How can a small helical protein grip a surface made largely of flexible, oily methionines and bordered by charged groups? The site on CbpM, a bacterial chaperone modulatory protein, poses that problem. Covering its nonpolar side chains releases water, but burying a charge without a partner carries a cost. The structures and binding changes described here are all computed, not measured.

The target sequence: MEKDVWTVREVVEILNIDEEFIAALQREDIITLMRDDSRGGNLLRRQEIDKIRVAKVLVEDMDINLPGVEVILGMRQNMIDMRRQFDDILKDLADEIRRMFEQGP

The starting design, an 85-residue minibinder: MDDELIKKLRKKFFANFIEYVEEEIEAAIELGIDGKKIAKAFRILIKDDLKDFLDDDDDLEEYAEKFEKLVKRVDRRFRRRRRRR

A model of the two together, with the target as the first chain:
């Protein structure tokens, strides 16, 4: 069974963090909670949990303030987005090369 | 696809990618974050989110060095543009 969303309480336990830290990240628009009344209200997707884990390291180990955390997580998101674009380009290139060898115009 | 070709494409992609985040580097410097902290933070990001681009520890150091050089270049340019605070 694959789990994709967690409650705030679950994330507090998994990452060993304060609920206030999550609230602070939300106030700074660093993370986004999703609402699903059928699943207990405010939930966090895996992507947001990964941001919180990285944010914890940046604050606790490196003493970076939350505006700085937001900028660094922005760099992280750009890396993730461009990595997906890279994977798409590789797939298209591989498909084009395969067509050239299988059919030839 | 040839593994050696893919490795070359990943390195080229990374070189182009780091120029893409130049504005975020400048923003971090403007906030007063030390350039060494920016580079150290990015090393964490490489290990977490580009893990499959790394065949060994030498790749990590290569990527980290390229990023650190960019951070230094941006820091010098930022200081020249700003004159004084």
């Amino acid at each position: 069974m694959e789990k994709d969303v967690w409650t705030v309480r679950e994330v507090v336990e998994i990452l060993n963090i304060d609920e206030e830290f999550i609230a602070a990240l939300q106030r700074e628009d660093i993370i986004t909670l999703m609402r699903d009344d059928s699943r207990g209200g405010n939930l966090l997707r895996r992507q947001e949990i990964d941001k919180i884990r990285v944010a914890k390291v940046l604050v606790e180990d490196m003493d970076i303030n939350l505006p700085g955390v937001e900028v660094i997580l922005g760099m992280r998101q750009n890396m993730i987005d461009m990595r997906r674009q890279f994977d798409d380009i590789l797939k298209d290139l591989a498909d084009e090369i395969r067509r050239m060898f299988e059919q030839g115009p | 696809m040839d593994d050696e070709l893919i490795k070359k494409l990943r390195k080229k992609f990374f070189a182009n990618f780091i120029e893409y985040v130049e504005e975020e580097i400048e923003a971090a410097i403007e906030l007063g974050i030390d350039g060494k902290k920016i580079a150290k933070a990015f090393r964490i990001l490489i290990k977490d989110d580009l893990k499959d681009f790394l065949d060994d520890d030498d790749d990590l150091e290569e990527y980290a060095e390229k990023f650190e050089k960019l951070v230094k270049r941006v820091d010098r340019r930022f200081r020249r543009r700003r004159r004084r605070r």

The binder's first helix runs along target Pro67, Val71, Met75, Met82 and Phe86. Its second covers target Met62, Ile72 and Met79 and forms salt bridges with Arg53 and Arg76. Each trial makes replacements in the running best, initially the starting design, and is compared with it.

Trial 1. Do M1L, L45D and D49Q render the binder less effective at binding the target?

Prediction: Yes, far less effective. Binder Met1, at the chain's start, touches target Leu93 and Ala94. In helix 2, Leu45 rests against target Arg76 and Met79, while Asp49 pairs with Arg76. The variant cannot be placed reliably on the target. Putting a charge on a nonpolar patch while removing a salt bridge is a plausible cause, but no replacement is isolated.

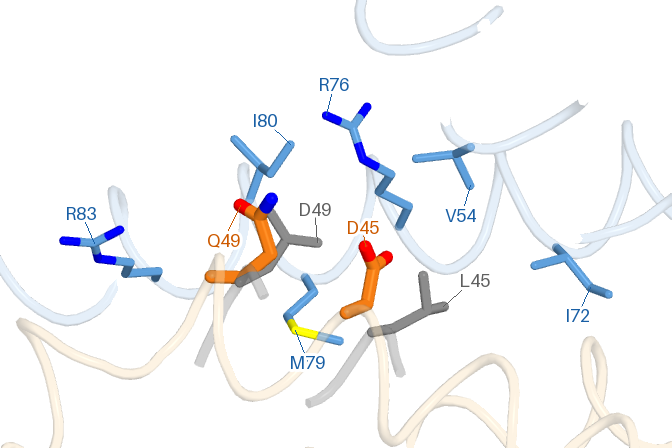
D49Q and L45D near target Arg76, Met79 and Ile80, with old side chains gray, new ones orange and target residues blue. Each close-up shows one of several predicted models, with close polar atoms joined by dashes; a bond that most other predictions lack is treated as absent in the text.

Trial 2. Do R10Y, F17L and E24A help or hurt?

Prediction: They hurt badly. All lie in helix 1, where Arg10 touches target Phe86, Phe17 covers target Asn78, Met79 and Met82, and Glu24 hydrogen-bonds to Asn78. Again no dependable bound arrangement emerges. Shrinking the ring and removing the hydrogen bond may together strip too much from this helix.

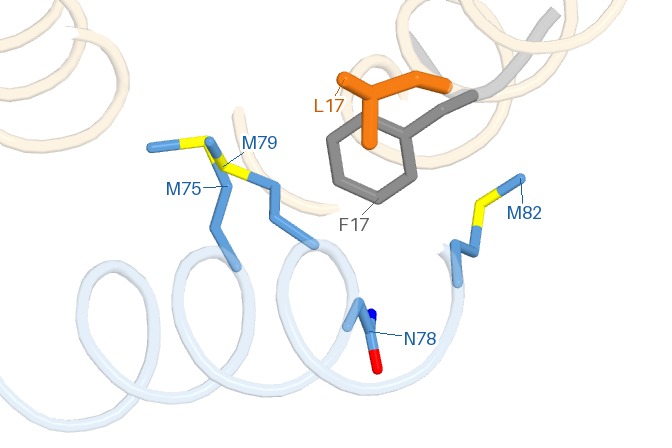
F17L beside target Met75, Asn78, Met79 and Met82.

Trial 3. Do V21Y, D49F and F53L compromise binding?

Prediction: No, binding is intact. In helix 1, Tyr21 spreads over target Met75, Asn78, Met79 and Met82, where valine only grazed the surface. Phe49 trades the salt bridge for packing against target Met79, Ile80 and Arg83. In the following loop, Leu53 keeps target Arg83 but loses Phe86. Gains and losses may cancel, and the starting design stays.

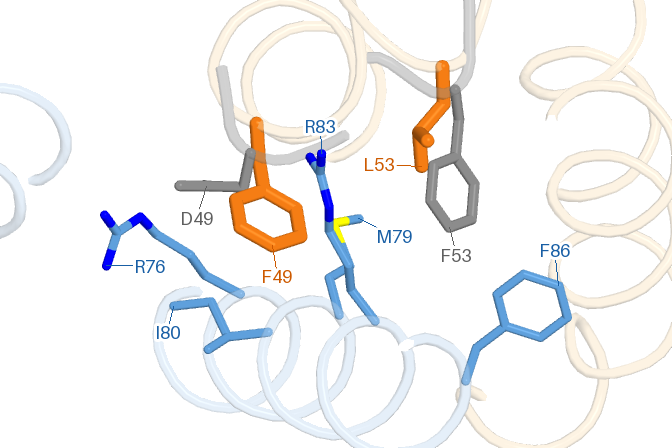
D49F and F53L with target Arg76, Met79, Ile80, Arg83 and Phe86.

Trial 4. How would A27L change the binder's engagement with the target?

Prediction: It leaves engagement about the same. This helix 1 position meets target Val71 as either alanine or leucine. The larger side chain finds no new partner, so it apparently has little to add, and it is not adopted.

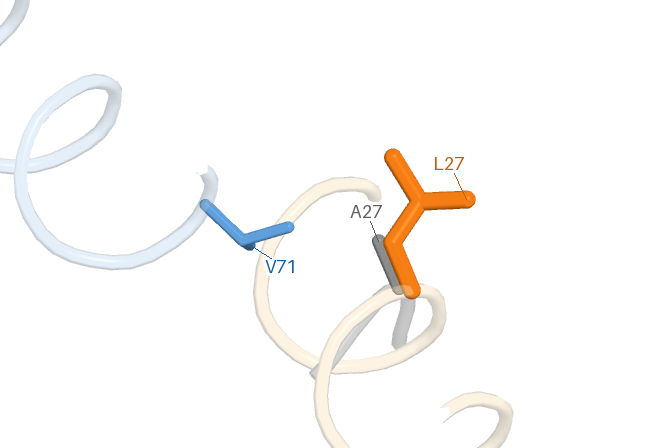
A27L next to target Val71.

Trial 5. What is the call on L31W and D48G: keep, cut or indifferent?

Prediction: Cut; binding worsens sharply. Trp31, at the end of helix 1, touches target Pro67 as leucine did, but nearby binder Ala27 loses target Val71. Gly48 gives up aspartate's salt bridge with target Arg53, and glycine tends to loosen helices. Either replacement could be responsible.

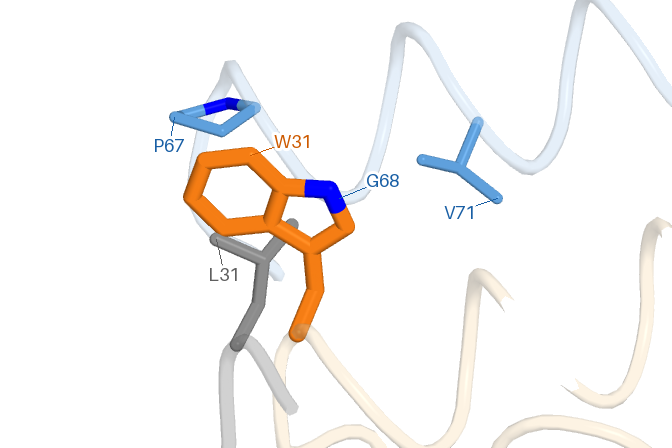
L31W near target Pro67, Gly68 and Val71.

Trial 6. Do E24K, A39V and D49E make the binder less effective?

Prediction: No, more effective. Lys24 lies against target Gly74 and Met75, though without glutamate's hydrogen bond to Asn78. Val39, in helix 2, makes no lasting target contact. Glu49 keeps the salt bridge with target Arg76 and the packing on Ile80, and adds a backbone hydrogen bond to Arg83. Longer side chains at 24 and 49 may fit better, though the credit cannot be divided. All three replacements enter the running best.

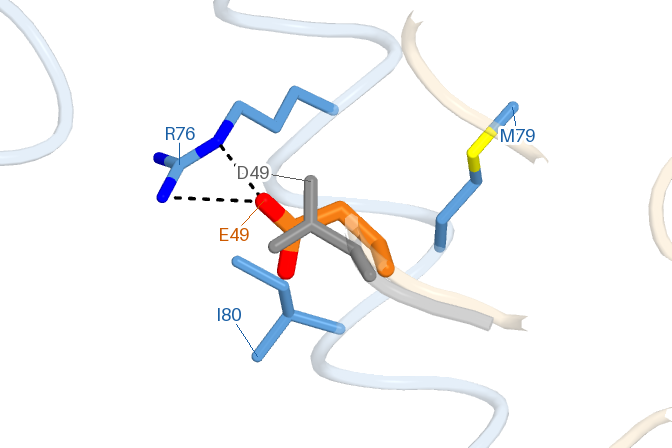
D49E with target Arg76, Met79 and Ile80.

Trial 7. Does I25F help or hurt?

Prediction: It hurts greatly. In helix 1, Ile25 only brushes target Met75, and phenylalanine presses against it. However, binder Lys24, Ala27 and Leu31 lose target Gly74, Val71 and Pro67, respectively. The ring seems to lever the end of the helix away, at a cost that new contacts elsewhere do not repay.

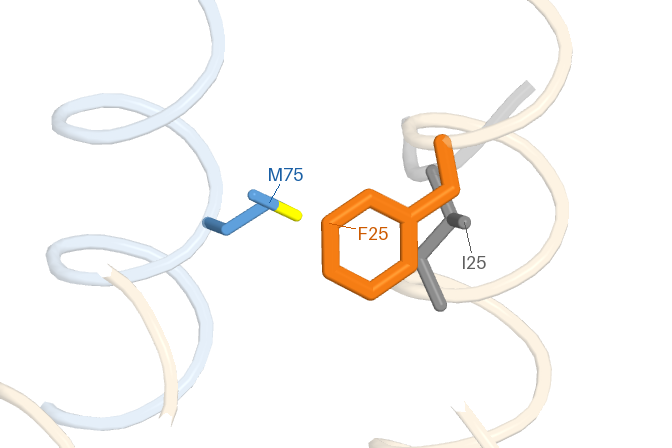
I25F beside target Met75.

Trial 8. Is binding compromised by L31I, L45K and E49N?

Prediction: Yes, severely. The binder settles in a different position. Ile31 leaves target Pro67, Lys45 moves from target Arg76 and Met79 to Ile89, and Asn49 meets target Met82 and Gln85. Placing a positive charge near Arg76 while removing that arginine's acidic partner could disfavor the original arrangement.

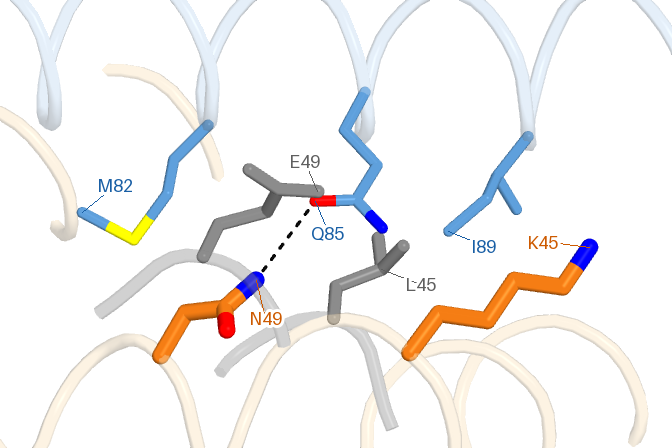
E49N and L45K near target Met82, Gln85 and Ile89, with the old binder laid onto the new pose.

Trial 9. How would F13W, K24L and K40V change engagement?

Prediction: They weaken it. In helix 1, Trp13 gains a hydrogen bond to the backbone of target Met82 and touches Arg83, but loses Ile89. Leu24 exchanges target Gly74 for Val71. Val40, in helix 2, still meets target Met62. Binder Ala41, Leu50 and Phe67 each lose a methionine contact, which suggests poorer overall seating without singling out a cause.

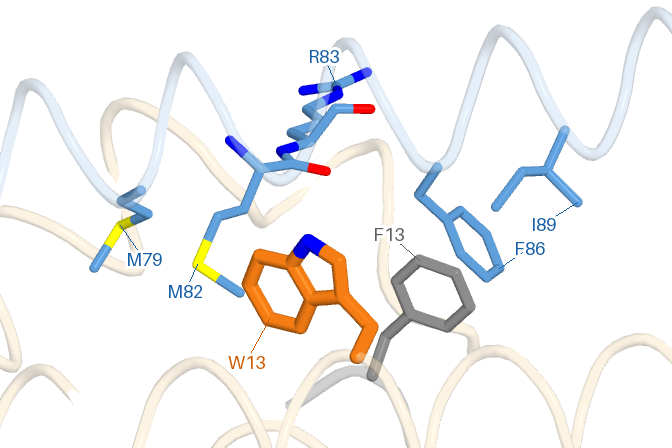
F13W among target Met79, Met82, Arg83, Phe86 and Ile89.

Trial 10. Keep, cut or indifferent on F13L?

Prediction: Indifferent; binding is essentially flat. Leu13 retains target Met82 and Phe86 and trades Ile89 for Gln85. Binder Leu9 picks up Ile89 and binder Ile6 reaches Phe86, so neighbors appear to compensate for the missing ring. The running best keeps Phe13.

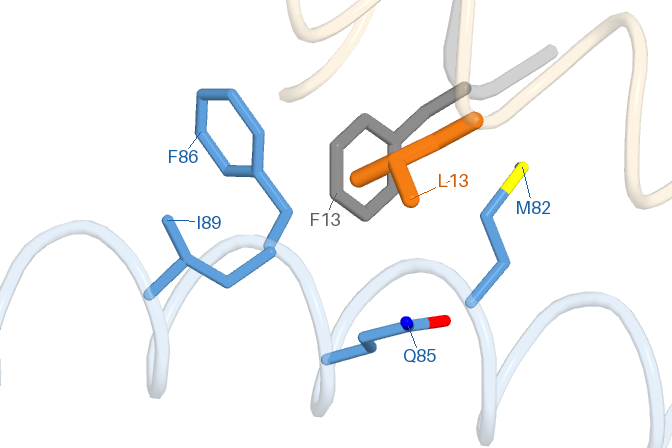
F13L with target Met82, Gln85, Phe86 and Ile89.

Trial 11. Does I44F render the binder less effective?

Prediction: No, more effective. From helix 2, Ile44 scarcely reaches target Val57 and Met62, whereas phenylalanine nestles against both and against Val54. Binder Lys37 and Ala41 stop packing on Met62, and Lys37 gains a salt bridge and a hydrogen bond with target Asp63. The ring probably fills a nonpolar hollow that isoleucine left open. This lone replacement joins the running best.

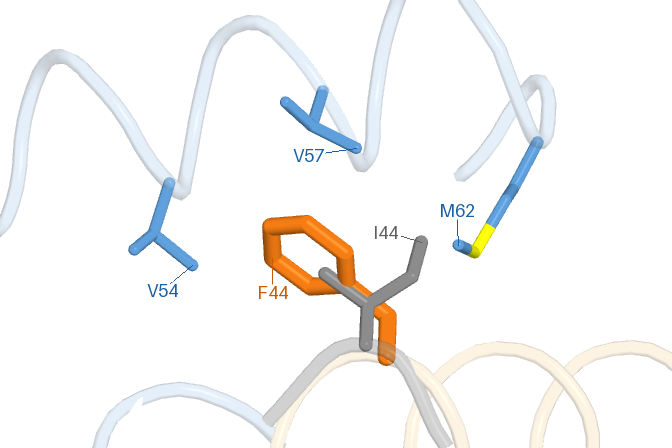
I44F with target Val54, Val57 and Met62.

Trial 12. Do R10K and D52G help or hurt?

Prediction: Neither. Lys10 leans on target Phe86 as arginine did, presumably because both have long hydrocarbon stems. By now binder Asp52, in the loop after helix 2, only skims target Arg83, as does glycine. Neither replacement is carried forward.

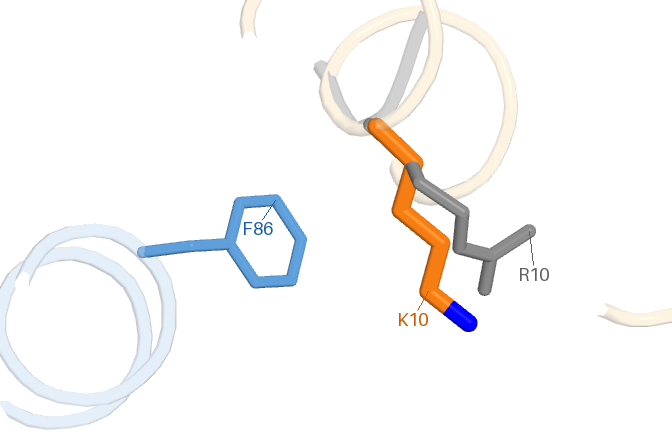
R10K beside target Phe86.

Trial 13. Do I25L, K40S and F42V compromise binding?

Prediction: Yes, heavily. Ser40 still touches target Met62, but Val42, in helix 2, hardly reaches the target Met79 that phenylalanine covered. Leu25 presses on target Met75 while binder Ala27 loses target Val71, echoing I25F. A gap at 42 and a poor fit at 25 are both plausible contributors.

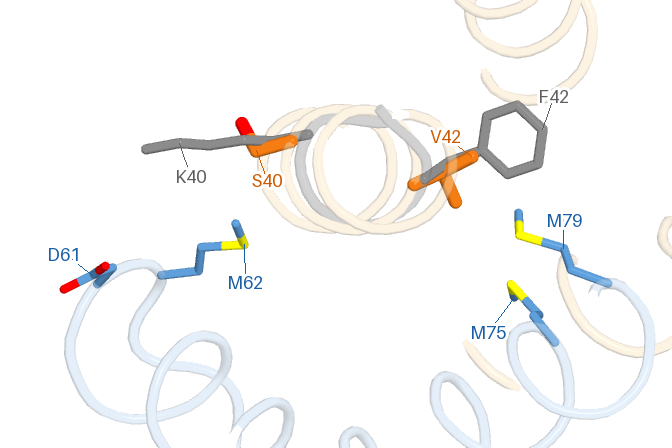
K40S and F42V with target Asp61, Met62, Met75 and Met79.

Trial 14. How would A41L and F67L change engagement?

Prediction: They weaken it greatly. In helix 2, Leu41 adds target Met62 to alanine's contact with Ile72, but binder Ile33 loses target Gly68 and binder Lys37 loses target Asp63. In helix 3, Leu67 no longer reaches target Met75. Extra bulk at 41 may wedge the surfaces apart, or the missing ring may leave a void.

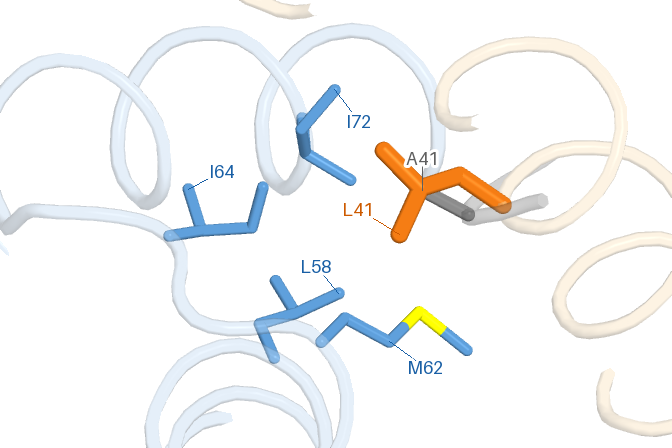
A41L among target Leu58, Met62, Ile64 and Ile72.

Trial 15. What is the call on K40R: keep, cut or indifferent?

Prediction: Indifferent; binding barely moves. Arg40 preserves lysine's packing on target Met62 and adds a hydrogen bond to the backbone of target Asp61. Such a bond may merely replace one with water. Lys40 stays.

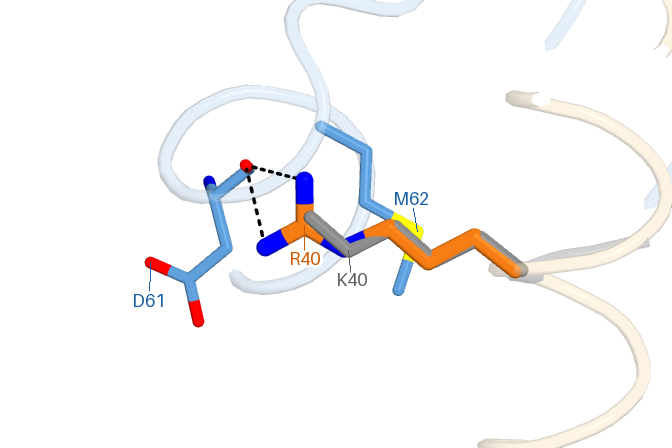
K40R next to target Asp61 and Met62.

Trial 16. Do Y20Q and I46M leave the binder less effective?

Prediction: No, more effective. Binder Tyr20, in helix 1, no longer has a stable target contact, and glutamine only grazes target Asn78. In helix 2, Met46 brushes target Met79 just as isoleucine did. These contacts do not explain the gain. It may be indirect, since binder Lys24 now hydrogen-bonds to Asn78 and binder Glu49 packs against Met79. Both replacements enter the running best.

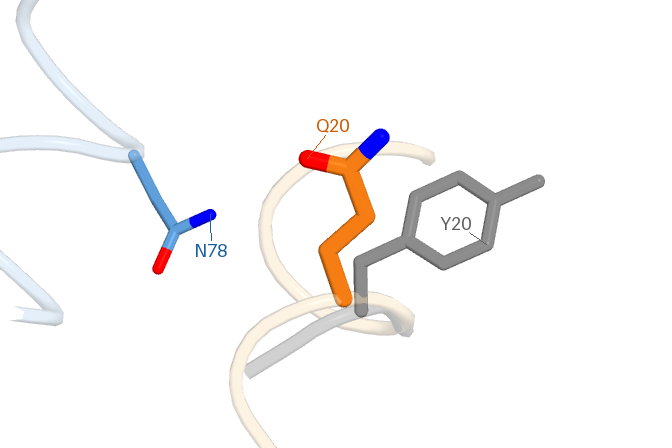
Y20Q near target Asn78.

Trial 17. Do R10K, K40R and D48E help or hurt?

Prediction: Neither. Each preserves its charge and its role. Lys10 touches target Phe86, Arg40 keeps target Met62 and again bonds to the Asp61 backbone, and Glu48 maintains the salt bridge with target Arg53. These positions seem tolerant of small changes in length, and the running best stands.

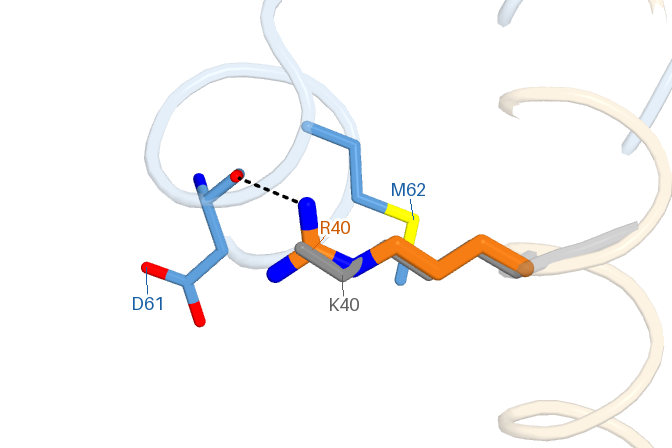
K40R with target Asp61 and Met62.

Trial 18. Does F13L compromise binding in the current running best?

Prediction: No, binding is intact. Leu13 holds target Met82, Gln85 and Phe86 but releases Ile89, which binder Leu9 again takes over. The patch seems to accept an aliphatic side chain as readily as phenylalanine, which remains in place.

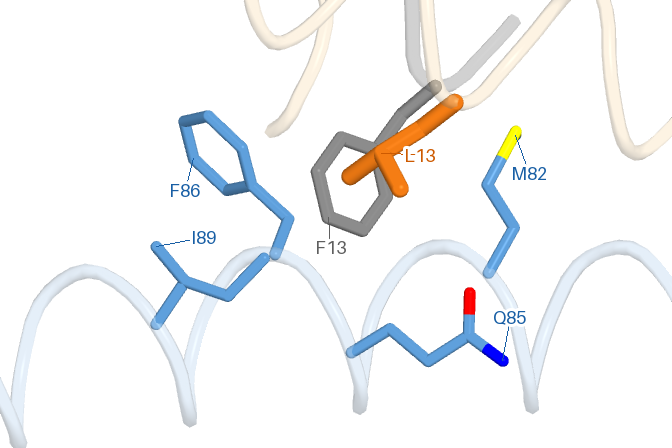
F13L beside target Met82, Gln85, Phe86 and Ile89.

Trial 19. How would F13L and K40R together change engagement?

Prediction: They leave it essentially unchanged. Leu13 now reaches all of phenylalanine's target partners, including Ile89, and Arg40 repeats its hydrogen bond to target Asp61. Binder Glu49 loses target Met79. Replacements that are neutral separately stay neutral together, and neither is adopted.

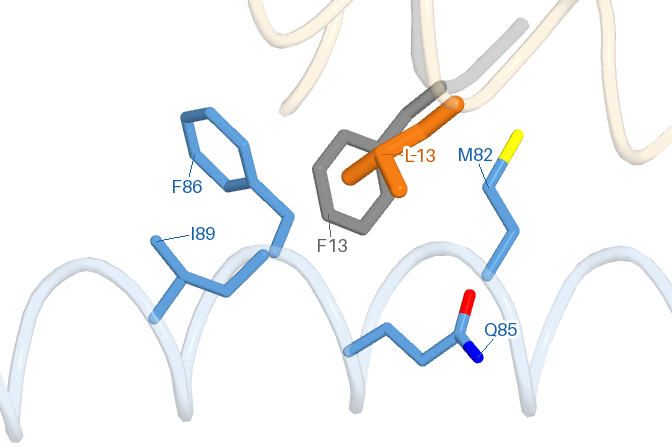
F13L against target Met82, Gln85, Phe86 and Ile89.

The best design overall comes from trial 16 and carries Y20Q, E24K, A39V, I44F, I46M and D49E. It is predicted to bind far better than the starting design, with a confidently modelled interface.

The final sequence: MDDELIKKLRKKFFANFIEQVEEKIEAAIELGIDGKKIVKAFRFLMKDELKDFLDDDDDLEEYAEKFEKLVKRVDRRFRRRRRRR

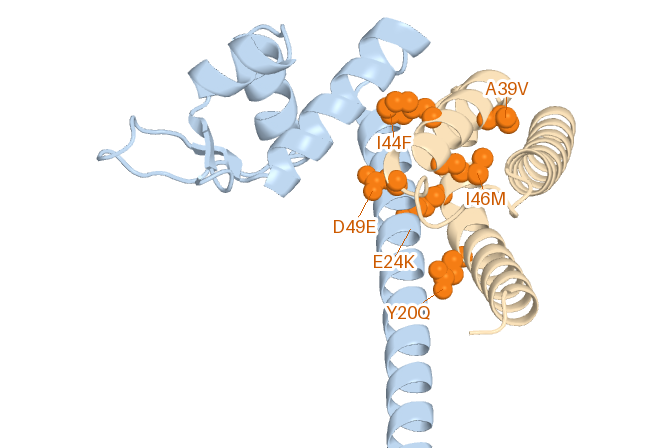
The whole final complex, with the target pale blue, the binder pale orange and side chains that differ from the start as orange spheres.

What does this target want from a binder? The predictions favor well-fitted nonpolar cover for its methionines. Binder Phe17, Phe42, Leu45, Leu50, Phe53 and Phe67 share the stretch formed by target Met75, Met79 and Met82. The clearest single lesson is an aromatic ring at binder position 44, facing target Val54, Val57 and Met62. Position 13, against target Met82 and Phe86, takes phenylalanine or leucine equally well.

Around that core, the favored design pairs acids at binder positions 48 and 49 with target Arg53 and Arg76, although one variant lacking the acid at 49 holds level with other packing added. Binder Lys37 pairs with target Asp63, and binder Lys24 reaches target Asn78. Positions 10 and 40 accept either lysine or arginine.

The predictions most directly disfavor a bulky ring at binder position 25. They also caution against a charge at 45, extra bulk at 31 or 41, glycine at 48, and smaller side chains at 17, 42 or 67, though each of these appears only alongside other replacements. Added size is favored where it fills open space and leaves the rest of the binder seated.